An aspartate on the target, Altered inheritance of mitochondria protein 41 from Geoglossaceae, places a negative charge beside the leucine-rich helical surface that this 93-residue minibinder covers.

Target sequence: MLTPWFNAMRAKDTNRLSVLRSILTEVTNLSKTKSPINKDIQLLALLRKRTAAAKTAADEFKTHQRPDLADKEELQGKILEEYLGQVEVVSEAEIRKAVEDVVERLRSGGEKVDIGAVLENLLGERGELGAKPVDRGDVARVVKEIVHKRE

Starting binder: MDDDDFDELMDLLQEAIELMKRPGSRNELLFFFLRELVIELAKRPGSSKDFKKALKKVMKKVAKDEDGEDLARRLADILDEVEEPFKKKKKKK

Structure prediction before any mutation:
Amino acid sequence: MLTPWFNAMRAKDTNRLSVLRSILTEVTNLSKTKSPINKDIQLLALLRKRTAAAKTAADEFKTHQRPDLADKEELQGKILEEYLGQVEVVSEAEIRKAVEDVVERLRSGGEKVDIGAVLENLLGERGELGAKPVDRGDVARVVKEIVHKRE
Amino acid sequence: MDDDDFDELMDLLQEAIELMKRPGSRNELLFFFLRELVIELAKRPGSSKDFKKALKKVMKKVAKDEDGEDLARRLADILDEVEEPFKKKKKKK
Repeated sequence: MLTPWFNAMRAKDTNRLSVLRSILTEVTNLSKTKSPINKDIQLLALLRKRTAAAKTAADEFKTHQRPDLADKEELQGKILEEYLGQVEVVSEAEIRKAVEDVVERLRSGGEKVDIGAVLENLLGERGELGAKPVDRGDVARVVKEIVHKRE
Repeated sequence: MDDDDFDELMDLLQEAIELMKRPGSRNELLFFFLRELVIELAKRPGSSKDFKKALKKVMKKVAKDEDGEDLARRLADILDEVEEPFKKKKKKK
């Protein structure tokens, strides 16, 4: 009884270590390039990409009648989903508020309000959203929506 | 886990710590994964003692930098949690 449970726990721990190694390896390798992961917005994007890739790989293995390999990919994906579930991702409501605040600040200062200027103020060096775990696609979508409505 | 795997993981840990020390960086999500790696390495029988010794050396270097004192304190907190596994084992499933 304890032996099967103990072996299942050890297998899960080994797969967790593999996932953590893979994430940190990619982060540290990218830090040596022109496109480093320095901020939570970038790391969140990486995690979501890897989670989607694991799901796609599992489906492919199932289609090719390899449930043994599909199970391995599903375990990797579940570990990534567990970690993502512990991340407090910035809500759409918070994104909208930040976008509206930037737009109002730019307009009050007499500056041009366009998609590029708003994105730079949100995600650039001084931008408050870029340092948070926020979905970059959601930010871009909300910025486009709000800027286009004012045109 | 063999000696080469352990050394590679310690190198990754050190590189991640150096990334978190860079000015203007706010890497709470990276710290989350670094914390998870520390926990997983501290769980392993046979290597936990060597891991804790190596990590304490890294923490000393980090604490010498003014920007690294908070990170070193946060890492020490994690080590204190894992060094009391008997008191905390009820969380295990």

That aspartate is target Asp40. The binder's second helix runs from there across the hydrophobic surface, while its first helix meets target Arg21, Thr25 and Thr28. Every structure and effect described here comes from comparing computed models, with nothing measured.

## Round 1: position 12

Is the Leu12Ser variant predicted to bind less well than the starting design? No, about as well. Leucine on the first helix rests against target Arg21 and Thr25, whereas serine only grazes Thr25, so this packing seems dispensable. The start remains the working design.

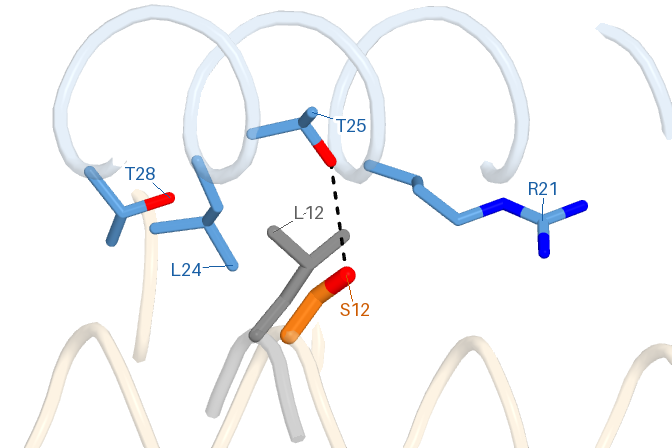
Leu12Ser, with the old side chain gray, the new one orange, and target Arg21, Leu24, Thr25 and Thr28 blue. These views use one predicted model apiece and draw its polar contacts as dashes; the discussion ignores those that don't recur across predictions.

## Round 2: position 40

Would predicted binding be better or worse after Glu40Leu? Better. The binder's glutamate lies against target Arg16 and Leu20, close to the like charge of Asp13. Leucine contacts target Asp13, Arg16 and Leu17, probably relieving repulsion while adding hydrophobic surface. It joins the working design.

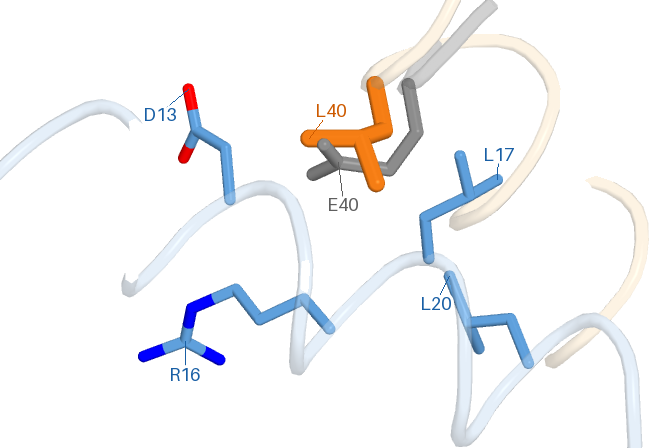
Glu40Leu beside target Asp13, Arg16, Leu17 and Leu20.

## Round 3: position 16

Briefly: Ala16Asn and predicted binding? Little effect. Alanine hardly reaches target Leu24 and Thr28, while asparagine hydrogen-bonds to the Leu24 backbone and to Thr28. Binder Glu15 loses its salt bridge to target Lys32, perhaps cancelling the gain. Alanine stays.

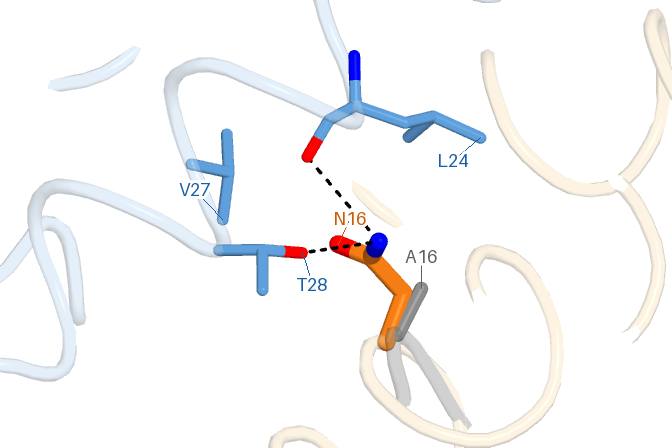
Ala16Asn near target Leu24, Val27 and Thr28.

## Round 4: positions 27, 29 and 38

Is Asn27Val + Leu29Ile + Val38Ile expected to weaken binding? No, it should be similar. Valine settles against target Asn38 and Lys39, which asparagine only brushed. Ile29 keeps leucine's contacts and adds target Pro133, while binder position 38 has no steady partner. None is kept.

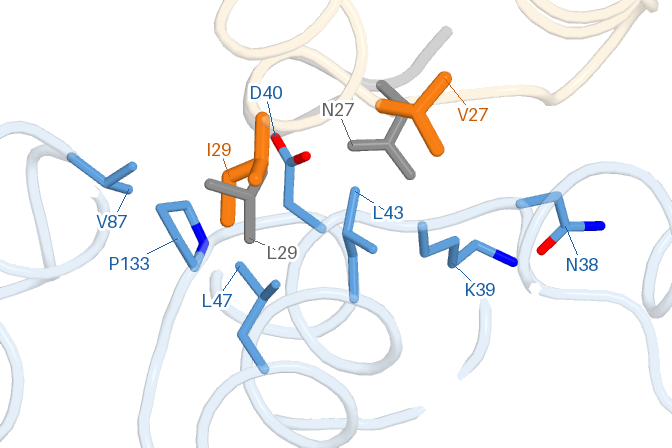
Leu29Ile and Asn27Val with target Asn38, Lys39, Asp40 and Leu43.

## Round 5: positions 15, 29 and 43

Would modelled binding be better or worse after Glu15Asp + Leu29Arg + Lys43Arg? Better. Arg29 gives up leucine's packing against target Leu43 and Leu44, but forms a salt bridge with Asp40 and a hydrogen bond to the Val87 backbone. The shorter Asp15 still touches target Thr28 but loses Lys32, and binder position 43 makes no lasting contact.

The new charge pair is a plausible cause, though this round cannot separate the replacements. All three enter the working design.

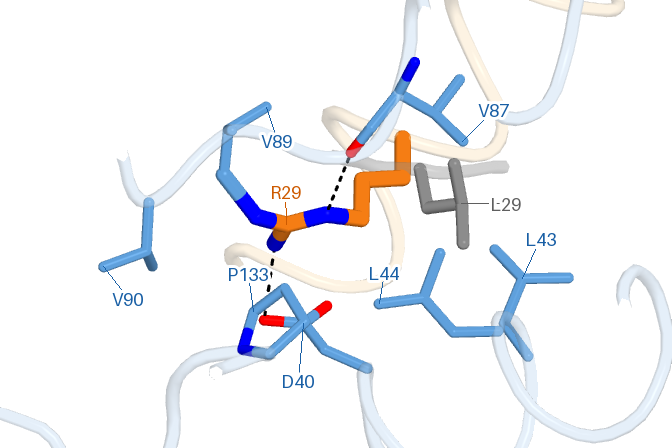
Leu29Arg among target Asp40, Leu43, Leu44 and Val87.

## Round 6: positions 15, 23 and 33

What does Asp15Ile + Pro23Asn + Phe33Met do to predicted binding? It impairs it greatly. Methionine loses phenylalanine's contacts with target Leu24, Leu47 and Val87, and the binder shifts. Ile15 still meets target Thr28, and Asn23, in a loop, gains a hydrogen bond to the target's Asn38 backbone. Poorer filling of the hydrophobic patch may contribute.

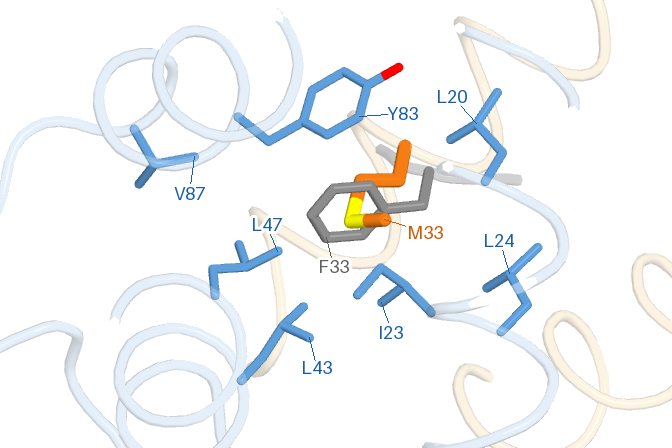
Phe33Met amid target Leu20, Ile23, Leu24, Leu47 and Tyr83.

## Round 7: positions 29, 30 and 36

Is Arg29Gln + Leu30Phe + Glu36Gly predicted to bind less well than the working design? Yes, far less well. The binder cannot be placed reliably, so its new contacts are unknown. Glutamine lacks the charge that paired with target Asp40, phenylalanine adds bulk where leucine met target Val27 and Leu43, and glycine can destabilize a helix. Any of these might matter.

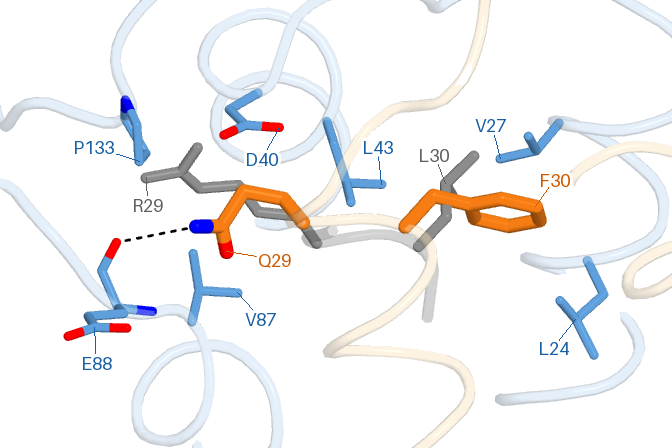
Arg29Gln and Leu30Phe with target Val27, Asp40, Leu43 and Val87.

## Round 8: positions 29, 36 and 41

Would computed binding be better or worse after Arg29Lys + Glu36Lys + Leu41Gln? Much worse. Again, no trustworthy arrangement emerges to explain why. Lys29 keeps a positive charge but lacks arginine's broad hydrogen-bonding group. The other replacements reverse a charge beside target Leu20 and make a partner of target Leu17 polar.

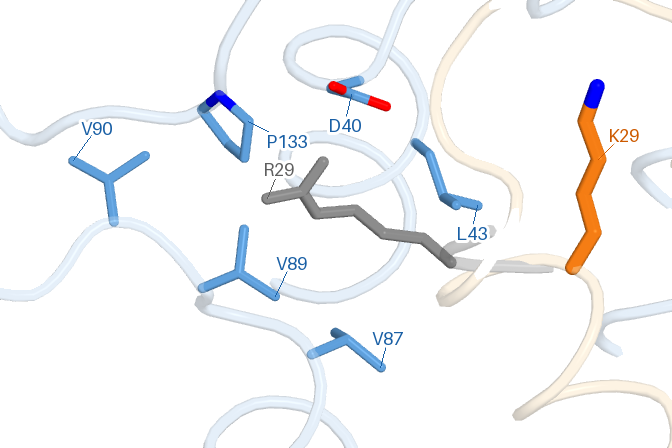
Arg29Lys, overlaid on the earlier design's pose, near target Asp40, Leu43 and Val87.

## Round 9: positions 29, 33 and 41

Briefly: Arg29Trp + Phe33Trp + Leu41Met and predicted binding? Little changes. Trp29 loses the salt bridge but adds contacts with target Leu43, Gln86 and Pro133, which may compensate. Trp33 occupies the hydrophobic patch, and Met41 still touches target Leu17. The working design stands.

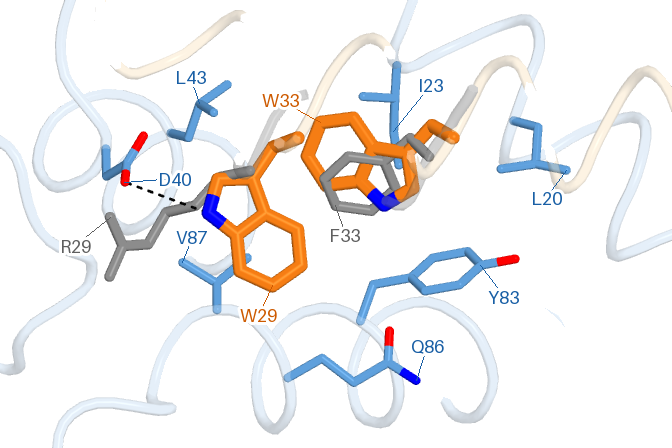
Phe33Trp and Arg29Trp against target Leu20, Asp40, Leu43, Tyr83 and Val87.

## Round 10: positions 16, 29 and 30

Should Ala16Leu + Arg29His + Leu30Phe be expected to bind less well? Yes, less well. Leu16 reaches target Leu24 and Phe30 adds target Ile37, but histidine makes neither arginine's salt bridge nor its hydrogen bond. The added packing may be too little to replace them.

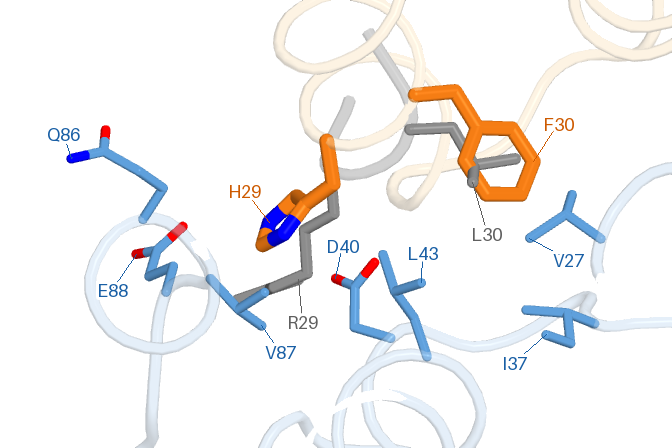
Arg29His and Leu30Phe beside target Val27, Ile37, Asp40 and Val87.

## Round 11: position 29

Would predicted binding be better or worse after Arg29Ile? Worse. Isoleucine restores packing against target Leu43 and Leu44 but forfeits the Asp40 salt bridge and the bond to the Val87 backbone. As a lone replacement, it shows that arginine is preferred to isoleucine here, probably for those polar links.

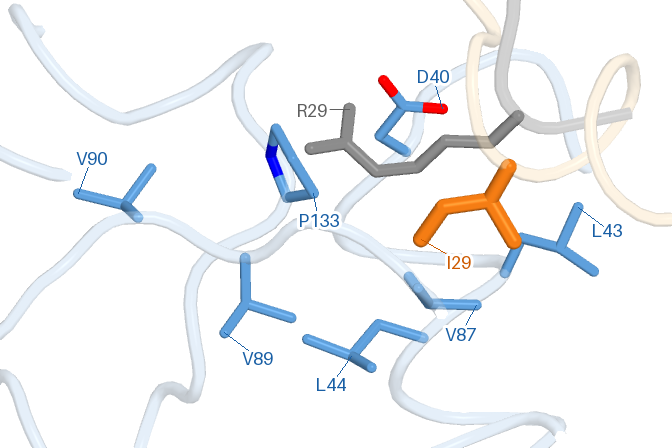
Arg29Ile among target Asp40, Leu43, Leu44 and Val87.

## Round 12: position 15

What about Asp15Ile and modelled binding? It suffers. Both side chains lie against target Thr28, so the contacts offer no explanation. The result does warn against blaming methionine alone for round 6, which also included this replacement.

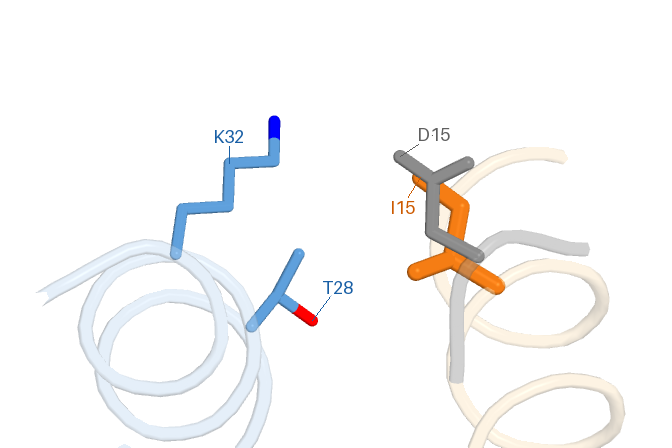
Asp15Ile near target Thr28 and Lys32.

## Round 13: position 26

Is the Arg26Lys variant predicted to bind less well? No, about as well. The hydrogen bonds to target Ile37 and Asp40 disappear, but lysine still lies along the target loop from Ile37 to Lys39. Either long, positive side chain seems adequate, and arginine stays.

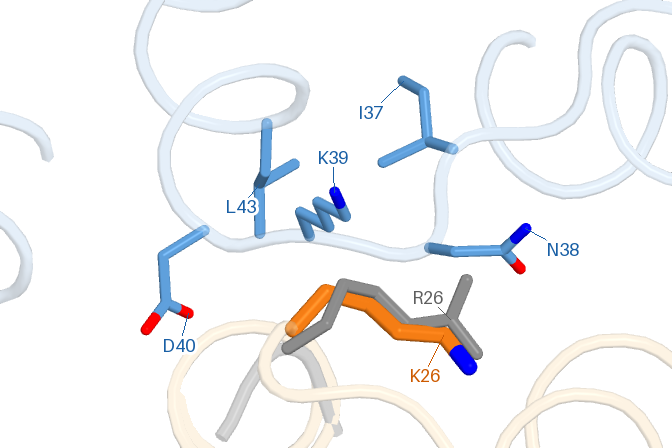
Arg26Lys alongside target Ile37, Asn38, Lys39 and Asp40.

## Round 14: position 33

Would binding be better or worse after Phe33Leu? Neither, it is predicted to be similar. Leucine keeps target Leu20, Tyr83 and Val87 while losing Ile23, Leu24 and Leu47. An aromatic ring therefore appears optional, although the working design retains it.

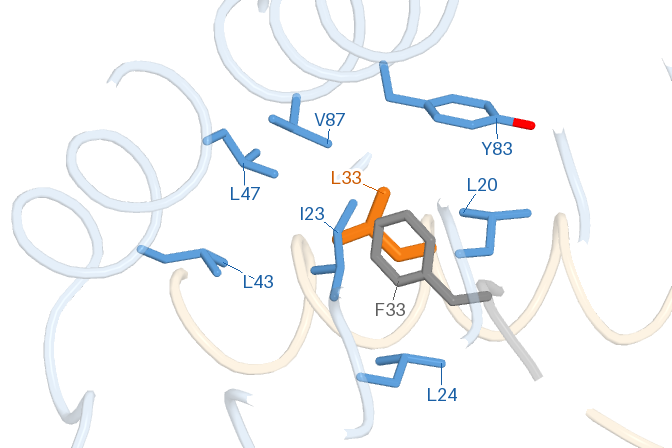
Phe33Leu facing target Leu20, Ile23, Tyr83 and Val87.

## Round 15: positions 12, 16 and 25

Briefly: Leu12Phe + Ala16Leu + Ser25Asp and predicted binding? It falls sharply. Phe12 loses contact with target Arg21, whose salt bridge to binder Asp5 also goes. Leu16 meets target Leu24, and Asp25 trades serine's hydrogen bond to target Asp40 for a salt bridge with Lys39. Bulk on the first helix or an acid near target Asp40 could be responsible.

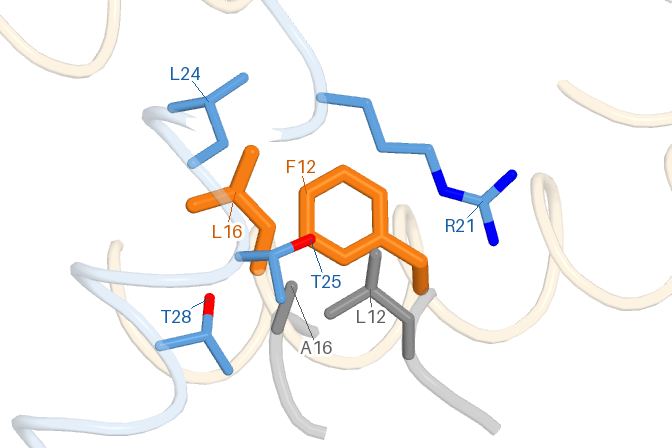
Leu12Phe and Ala16Leu opposite target Arg21, Leu24, Thr25 and Thr28.

## Round 16: positions 12, 33 and 40

Is Leu12Ile + Phe33Leu + Leu40Phe expected to bind less well than the working design? Yes. Ile12 keeps only target Leu24, Leu33 touches just target Leu43 and Tyr83, and Phe40 loses target Arg16. Since Phe33Leu alone is tolerated, the cost probably comes from the other replacements or from the combination.

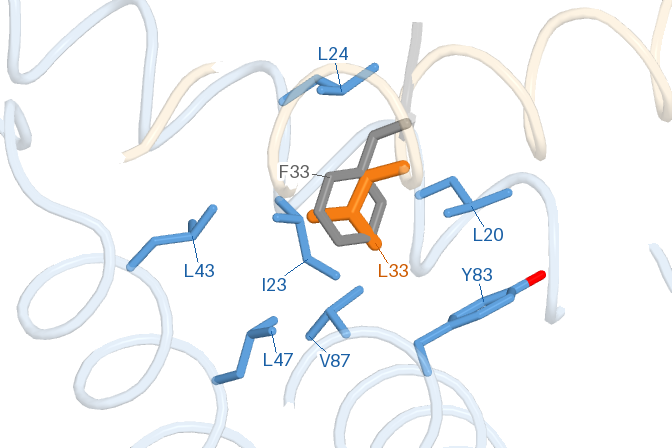
Phe33Leu with target Leu20, Leu43, Leu47 and Tyr83.

## What the target asks of a binder

The best design overall carries Glu15Asp + Leu29Arg + Glu40Leu + Lys43Arg.

Its sequence: MDDDDFDELMDLLQDAIELMKRPGSRNERLFFFLRELVILLARRPGSSKDFKKALKKVMKKVAKDEDGEDLARRLADILDEVEEPFKKKKKKK

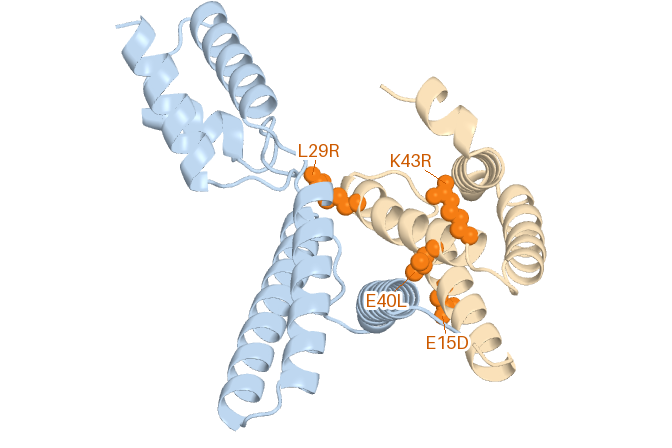
The final complex, with the target pale blue, the binder pale orange and side chains that differ from the start as orange spheres.

The predictions favor a second helix with a hydrophobic face, in which Leu30, Phe32, Phe33 and Leu37 cover the surface around target Leu20, Val27 and Tyr83. Leucine also serves at binder position 33. At one end of this face, they favor Arg29 pairing with target Asp40, though tryptophan is tolerated in one combination. At the other, they prefer leucine to glutamate at binder position 40, beside target Asp13 and Leu17. Binder position 26 accepts arginine or lysine along the target's loop.

On the first helix, the models tolerate serine at position 12 or asparagine at 16. They argue against isoleucine in place of Asp15 or Arg29. With less certainty, because those replacements come in groups, they also discourage enlarging binder positions 12 and 16 together, putting phenylalanine at 30, or exchanging Glu36 for glycine or lysine.